# A nanobody against a DUF5615 domain

The target is a DUF5615 domain-containing protein from Acidobacteriota. The site spans helical residues from L91 to L108, including the loop residues A103 and D104, then strand residue Y113 and a loop from P116 to R120.

Target sequence: MNIRFQADNDLKFGIVKAVRRREPAIAFASAQEAGLEGISDPDLLDRAASENRILVSHDRRTMLEHFRAHLAAGKSSPGVLIVSQGAPIGLVAEAIVYIWSLADPQELRNQAYYLPSLSRHVFAR

Starting nanobody: DVQLQESGGGLVQAGGSLRLSCAASGSIDDFLIIGWWRQAPGKEREFVARIFDGRTTRLADSVKGRFTISIDSAENTLALQMNRLKPEDTAVYYCFAFVGRGYWGQGTQVTVSS

Computed backbone of the complex, before any changes:
């Protein structure tokens, strides 16, 4: 499986740990490991895209606005996962492992999905 | 909780066809991933086919060209059309759905005689 993940600064580190514990083969970079302190959302989106990583974030409002702008600028992204702040860590980790094992990268490209609600975010034109 | 119930299994001669169905208690249109796995005696459960986000399909290489996966939204069921069956397709077939968490059906036996 080729899907790789990047946590933003606001993602609970417990989620990264839980994913790694369940499936050590998953490449899931923490914000600290990637040196993301102080990075803006637009720069983070660019960096995640350049490293071919799906960006995982709690920030549904601002991140989705910046994601829309990223795509409108003609840039591509491996995708974004938006995780509810109150979601149980175990359920989120399980969802990420299922996505890693069962999704194709092209199915997630330029898309945003909510976890655990499991809905695709549809951008208005 | 989502409940999944498979049907349509049975005994069929090699070269024959079967159609499996999976009825779901929740709306299938809400499932991020729904599909079929199978387990032959003495083997691990293996991937057969799935639909992602109700839009795109993936099939295992061993069944490409022979199996077709589809959703019937009106009946709220998942189907697996299995053509040109081989003895190697003999297994218990499980419906699987991911909607917040993973759910498995109880399985239906498919036996392909030579």
């Amino acid at each position: 499986m080729n899907i790789r993940f990047q946590a933003d600064n606001d993602l609970k580190f417990g989620i990264v740990k839980a994913v790694r514990r369940r499936e050590p083969a998953i490449a899931f970079a923490s914000a600290q490991e990637a040196g993301l302190e102080g990075i803006s959302d637009p720069d983070l989106l660019d960096r995640a895209a350049s490293e071919n990583r799906i960006l995982v974030s709690h920030d549904r409002r601002t991140m989705l606005e910046h994601f829309r702008a990223h795509l409108a600028a003609g840039k591509s992204s491996p995708g974004v996962l938006i995780v509810s702040q109150g979601a149980p860590i175990g359920l989120v980790a399980e969802a990420i492992v299922y996505i890693w094992s069962l999704a194709d990268p092209q199915e997630l490209r330029n898309q945003a999905y909510y976890l655990p609600s499991l809905s695709r975010h549809v951008f208005a034109r | 909780d989502v409940q999944l119930q498979e049907s349509g299994g049975g005994l069929v001669q090699a070269g024959g066809s079967l159609r499996l169905s999976c009825a779901a208690s929740g709306s299938i249109d809400d499932f991020l991933i729904i599909g079929w796995w199978r387990q032959a005696p003495g083997k691990e459960r293996e991937f057969v086919a799935r639909i992602f986000d109700g839009r795109t399909t993936r099939l295992a290489d061993s069944v490409k060209g022979r199996f077709t996966i589809s959703i019937d939204s009106a009946e709220n069921t998942l189907a697996l059309q299995m053509n040109r069956l081989k003895p190697e397709d003999t297994a218990v077939y499980y419906c699987f759905a991911f909607v917040g968490r993973g759910y498995w059906g109880q399985g239906t036996q498919v036996t392909v005689s030579s």

Every structure and outcome here is computed, and none is measured. Residues are numbered sequentially along each chain, without an antibody numbering scheme. Mutations are always in the binder, and each mutant is built on and compared with the incumbent, the best design so far.

## The CDR2 face and neighbouring CDR3

Is F52A worth synthesizing for tighter binding? No, it is predicted to bind far worse. In CDR2, F52 lies against target A103, E107, L108 and Y113. With alanine there, the model cannot place the binder reliably, suggesting that the large ring anchors the interface.

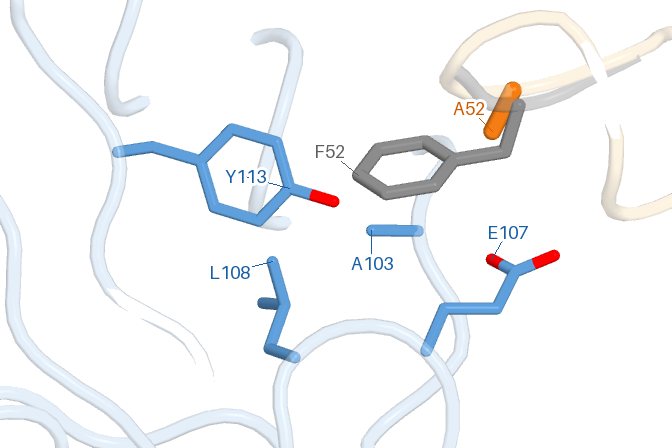
F52A overlaid on the incumbent's pose near target A103, E107, L108 and Y113, with the old side chain gray, the new one orange and target residues blue. Dashes in these pictures mark polar contacts in a single prediction; the text goes by what most predictions agree on, which may be fewer bonds.

Which bin does F98A+G100L belong in: stronger, weaker or unchanged? Weaker, by prediction. In CDR3, F98 contacts target A95, Y98 and L118, while alanine keeps only Y98. L100 rests on target P116, which glycine only brushed, and binder I33 gains target Y98. Alanine may be too small for this hydrophobic patch, but either mutation could be responsible.

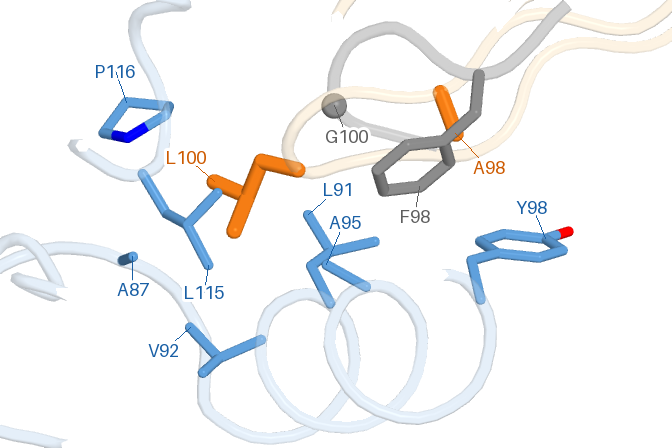
F98A+G100L near target L91, A95, Y98 and P116.

Keep or toss R58Q? Toss, as predicted binding worsens. In CDR2, R58 forms a salt bridge with target D104 and a hydrogen bond to the target's A103 backbone. Glutamine merely grazes target L102, and binder R50 also loses its bridge to D104. This acidic spot seems to need a long, positive side chain.

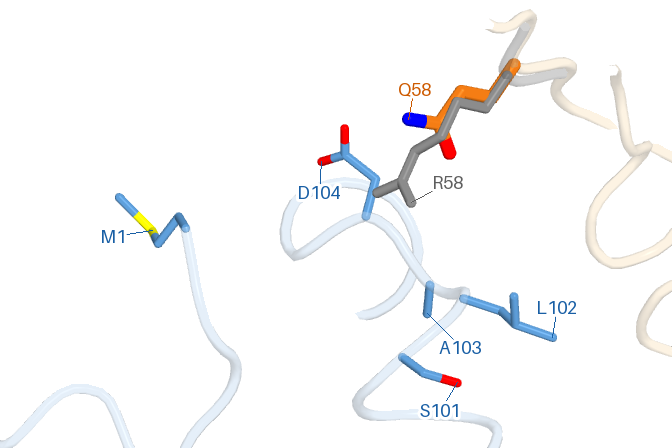
R58Q near target L102, A103 and D104.

Would T56S help or hurt? Neither, the model suggests. Serine keeps this CDR2 residue's hydrogen bond and packing with target E107, so threonine's extra methyl group appears dispensable.

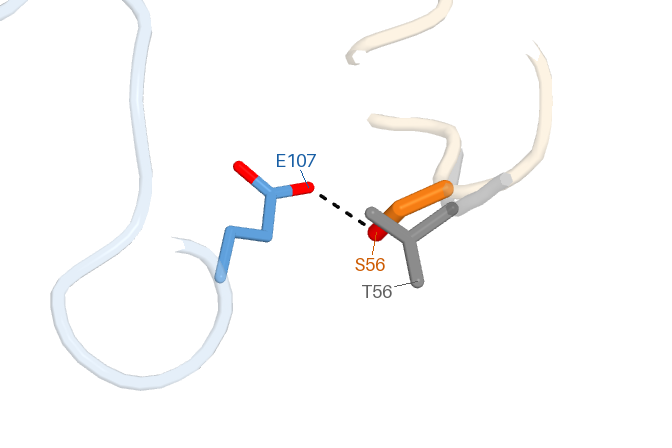
T56S beside target E107.

Does D53Q+R58N merit making for tighter binding? No, binding is expected to be far weaker. In CDR2, D53 packs against and hydrogen-bonds to target Y113, and pairs with target R120. Both it and R58, the partner of target D104, become neutral, and no reliable pose emerges. Losing two charge pairs is a plausible cause, though their shares are unknown.

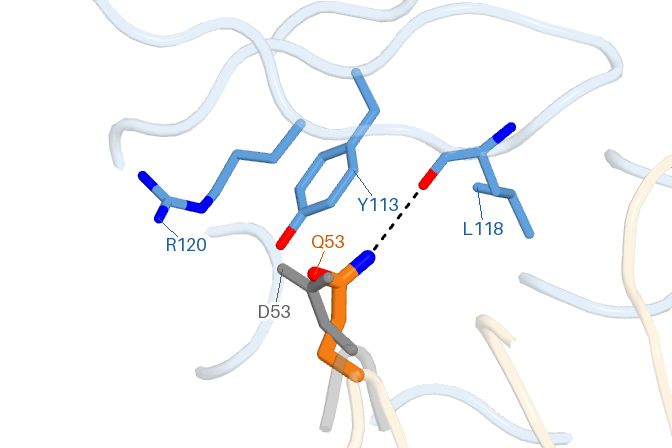
D53Q near target Y113, L118 and R120.

## CDR3 and the CDR2 turn

Is F98I stronger, weaker or unchanged? Stronger, in the prediction, so it becomes the incumbent. Isoleucine keeps target Y98 but gives up phenylalanine's packing with target A95 and L118. These contacts do not explain the gain, though a medium-sized aliphatic group may fit more comfortably.

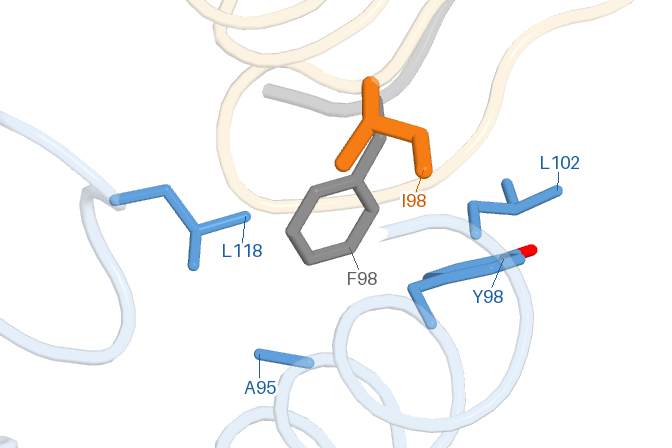
F98I near target A95, Y98, L102 and L118.

Is G100N one to keep or toss? Either, since predicted binding is about the same, and the incumbent stays. Glycine skims the target's P116–L118 loop, and asparagine likewise only brushes P116 and L118.

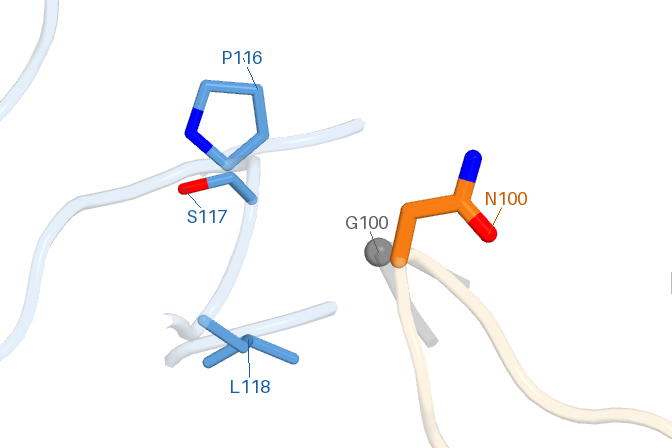
G100N beside target P116, S117 and L118.

Does V99P help or hurt the interaction? Neither, as modelled, so it is set aside. In CDR3, V99 has no consistent target contact. Proline lightly touches the target's P116–L118 loop, and binder I98 gains packing on target L118, without evident benefit.

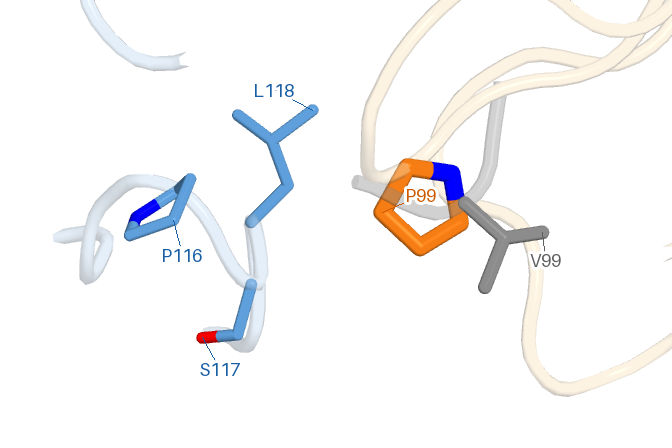
V99P beside target P116, S117 and L118.

Would D53E+R55P be worth synthesizing? No, it is predicted to be far weaker. Glutamate keeps aspartate's contacts with target Y113 and R120, while proline removes the positive charge of binder R55 from near R120. Binder F47 and I98 gain target L102 and L118 respectively, but binder F52 loses target L108, and binder T56 its hydrogen bond to target E107. The longer acid or the rigid proline may distort CDR2.

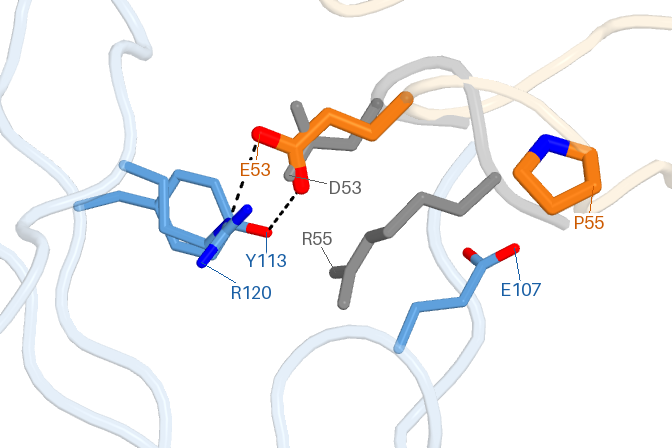
D53E+R55P near target E107, Y113 and R120.

Where does I98L+G100N fall: stronger, weaker or unchanged? Stronger, by prediction, and both mutations enter the incumbent. Leucine packs against target L118 as well as Y98, asparagine grazes target L91 and P116, and binder R58 picks up a hydrogen bond to the target's A103 backbone. G100N alone made little difference, which points to leucine's shape, although the two could cooperate.

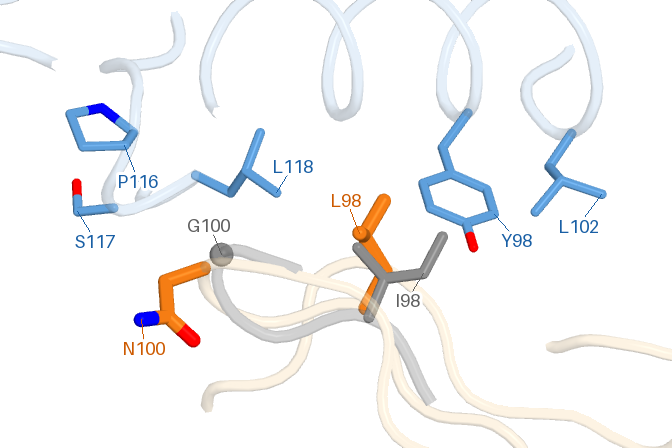
I98L+G100N near target Y98, L102 and the P116–L118 loop.

## The hydrophobic patch and its rim

F96Y: keep or toss? Toss, because predicted binding falls sharply. In CDR3, F96 sits against target Y98 and L102, whereas tyrosine keeps only L102. Its added hydroxyl may be hard to accommodate in a snug, nonpolar space.

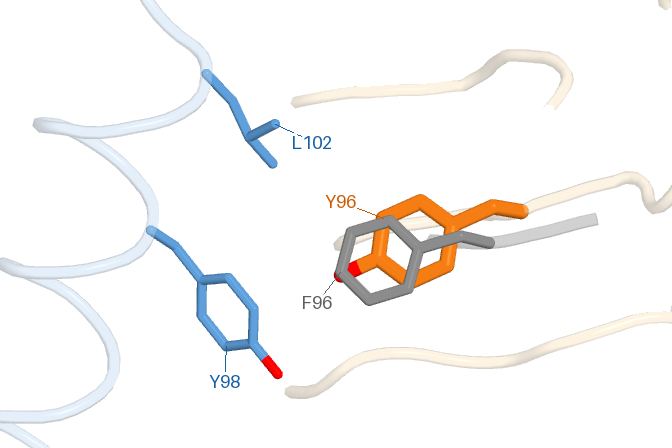
F96Y near target Y98 and L102.

Would R50N+R58H help or hurt? Hurt, and greatly, the model predicts. In CDR2, R50 forms salt bridges with target D104 and E107 and hydrogen-bonds to the target's L102 backbone. R58 binds target D104 and the S101 and A103 backbone. The mutant finds no dependable pose, probably because these shorter, largely neutral replacements cannot satisfy the acids.

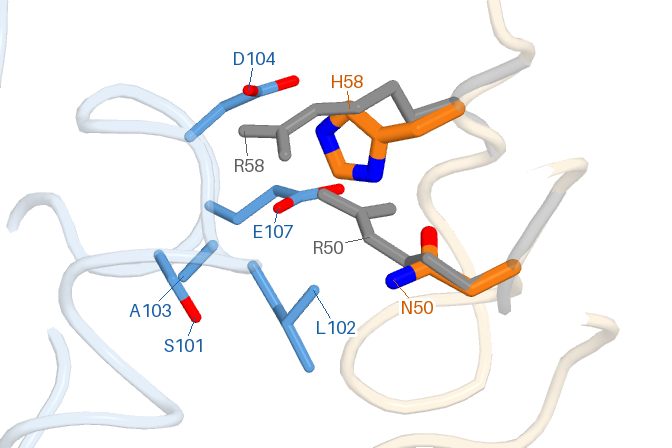
R50N+R58H overlaid on the incumbent's pose near target S101–D104 and E107.

Is L32I+F96W worth making for tighter binding? No, its computed binding is far worse. In CDR1, isoleucine keeps leucine's contacts with target Y113 and L118 and adds S119. Tryptophan still meets target Y98 and L102. Binder F47 gains target L102, while binder D53 stops packing on target Y113. The contacts hardly explain so large a drop. Crowding at position 96 would agree with F96Y, but L32I may contribute.

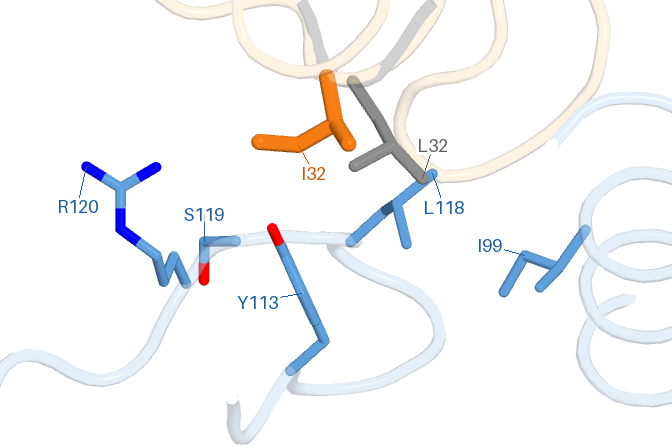
L32I near target I99, Y113 and L118–R120.

Does L32F+I33V sort as stronger, weaker or unchanged? About unchanged, by prediction, so the incumbent stands. In CDR1, F32 adds target I99 to Y113 and L118, and V33 meets target L102 as isoleucine did. This hydrophobic edge seems tolerant, unless the two effects cancel.

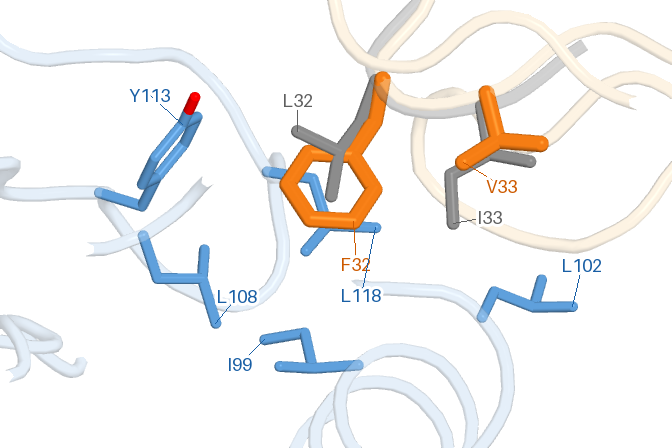
L32F+I33V near target I99, L102, Y113 and L118.

Should I34V+V99P be kept or tossed? Kept, as predicted binding improves, and both join the incumbent. Neither residue at CDR1 position 34 has a stable target contact, and P99 skims the target's P116–L118 loop as valine does in this background. The backbone of binder G102 gains a hydrogen bond to target E94, hinting that CDR3 settles differently. V99P was neutral in an earlier background, and neither mutation can be credited alone.

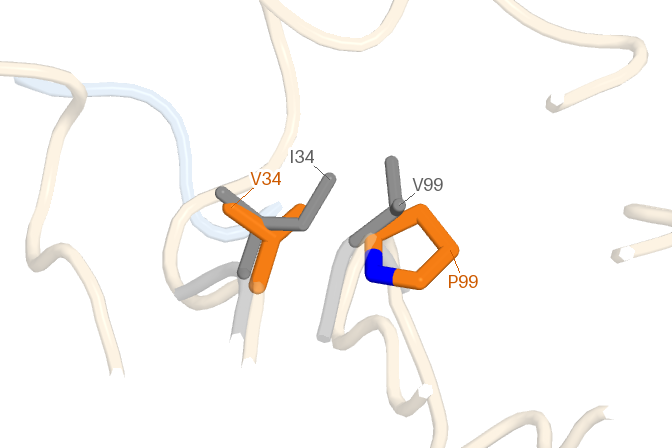
I34V+V99P, with no target residue close enough to be drawn.

## The charged partners of CDR2

Does R50Y+D53G help or hurt? It hurts badly in the prediction. Tyrosine hydrogen-bonds to the target's D104 backbone and packs on E107, but cannot replace arginine's salt bridges. Glycine gives up target Y113 and R120. Binder R55 now leans on target R120, and binder R58 loses its bonds to the target's L102 and A103 backbone. Lost charge pairing is the likely cause.

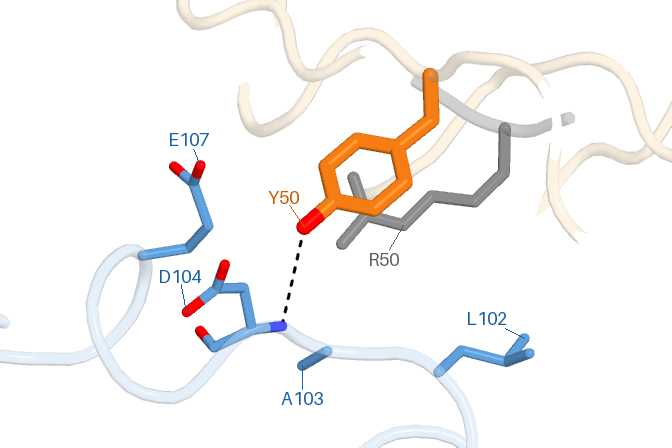
R50Y near target L102, A103, D104 and E107.

Is R50V+R58E worth synthesizing? No, it is expected to bind far worse, and no trustworthy pose emerges. Both arginines had paired with target D104 and bonded to the nearby backbone, with R50 also engaging target E107. Valine offers no charge, and glutamate probably repels these acids.

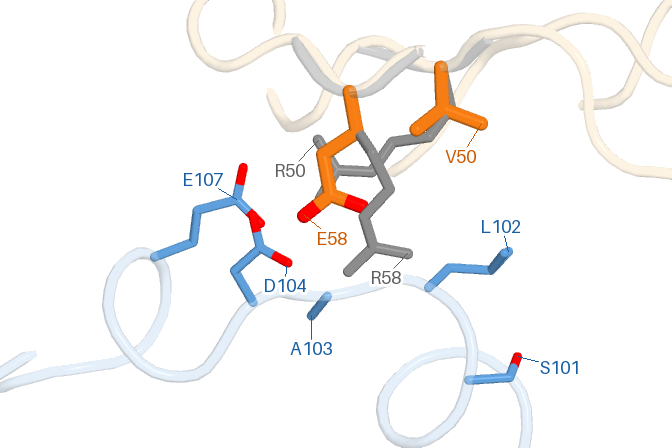
R50V+R58E overlaid on the incumbent's pose near target S101–D104 and E107.

## What this target wants

The best design carries I34V+F98L+V99P+G100N. It has a confidently modelled interface and is predicted to bind far better than the start.

Final nanobody: DVQLQESGGGLVQAGGSLRLSCAASGSIDDFLIVGWWRQAPGKEREFVARIFDGRTTRLADSVKGRFTISIDSAENTLALQMNRLKPEDTAVYYCFALPNRGYWGQGTQVTVSS

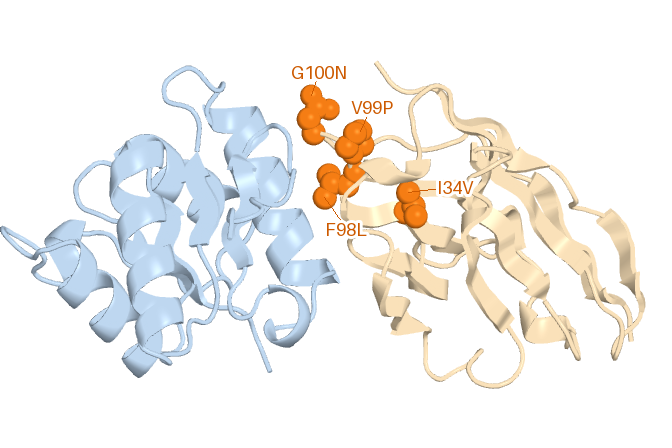
The final complex, with the target pale blue, the binder pale orange and side chains that differ from the start as orange spheres.

The predictions favor keeping the binder's CDR2 core: R50 and R58 facing target D104, with R50 also reaching E107; F52 against target L108 and Y113; and D53 paired with target R120. The evidence for R50 and D53 comes only from double mutants. A small hydroxyl side chain at binder position 56 suffices for target E107.

On the hydrophobic patch around target Y98, L102 and L118, they favor phenylalanine at binder position 96 and a medium aliphatic residue at 98, with leucine in the best design. Binder L32, I33 and W37 complete the patch, with some apparent latitude at 32 and 33. Binder V34, P99 and N100 are favored in combination, despite little direct contact.

The predictions argue against shrinking binder F52 to alanine, removing or reversing the CDR2 charges that form salt bridges, enlarging F96, or combining D53E with R55P. Extra contacts alone do not reliably improve predicted binding.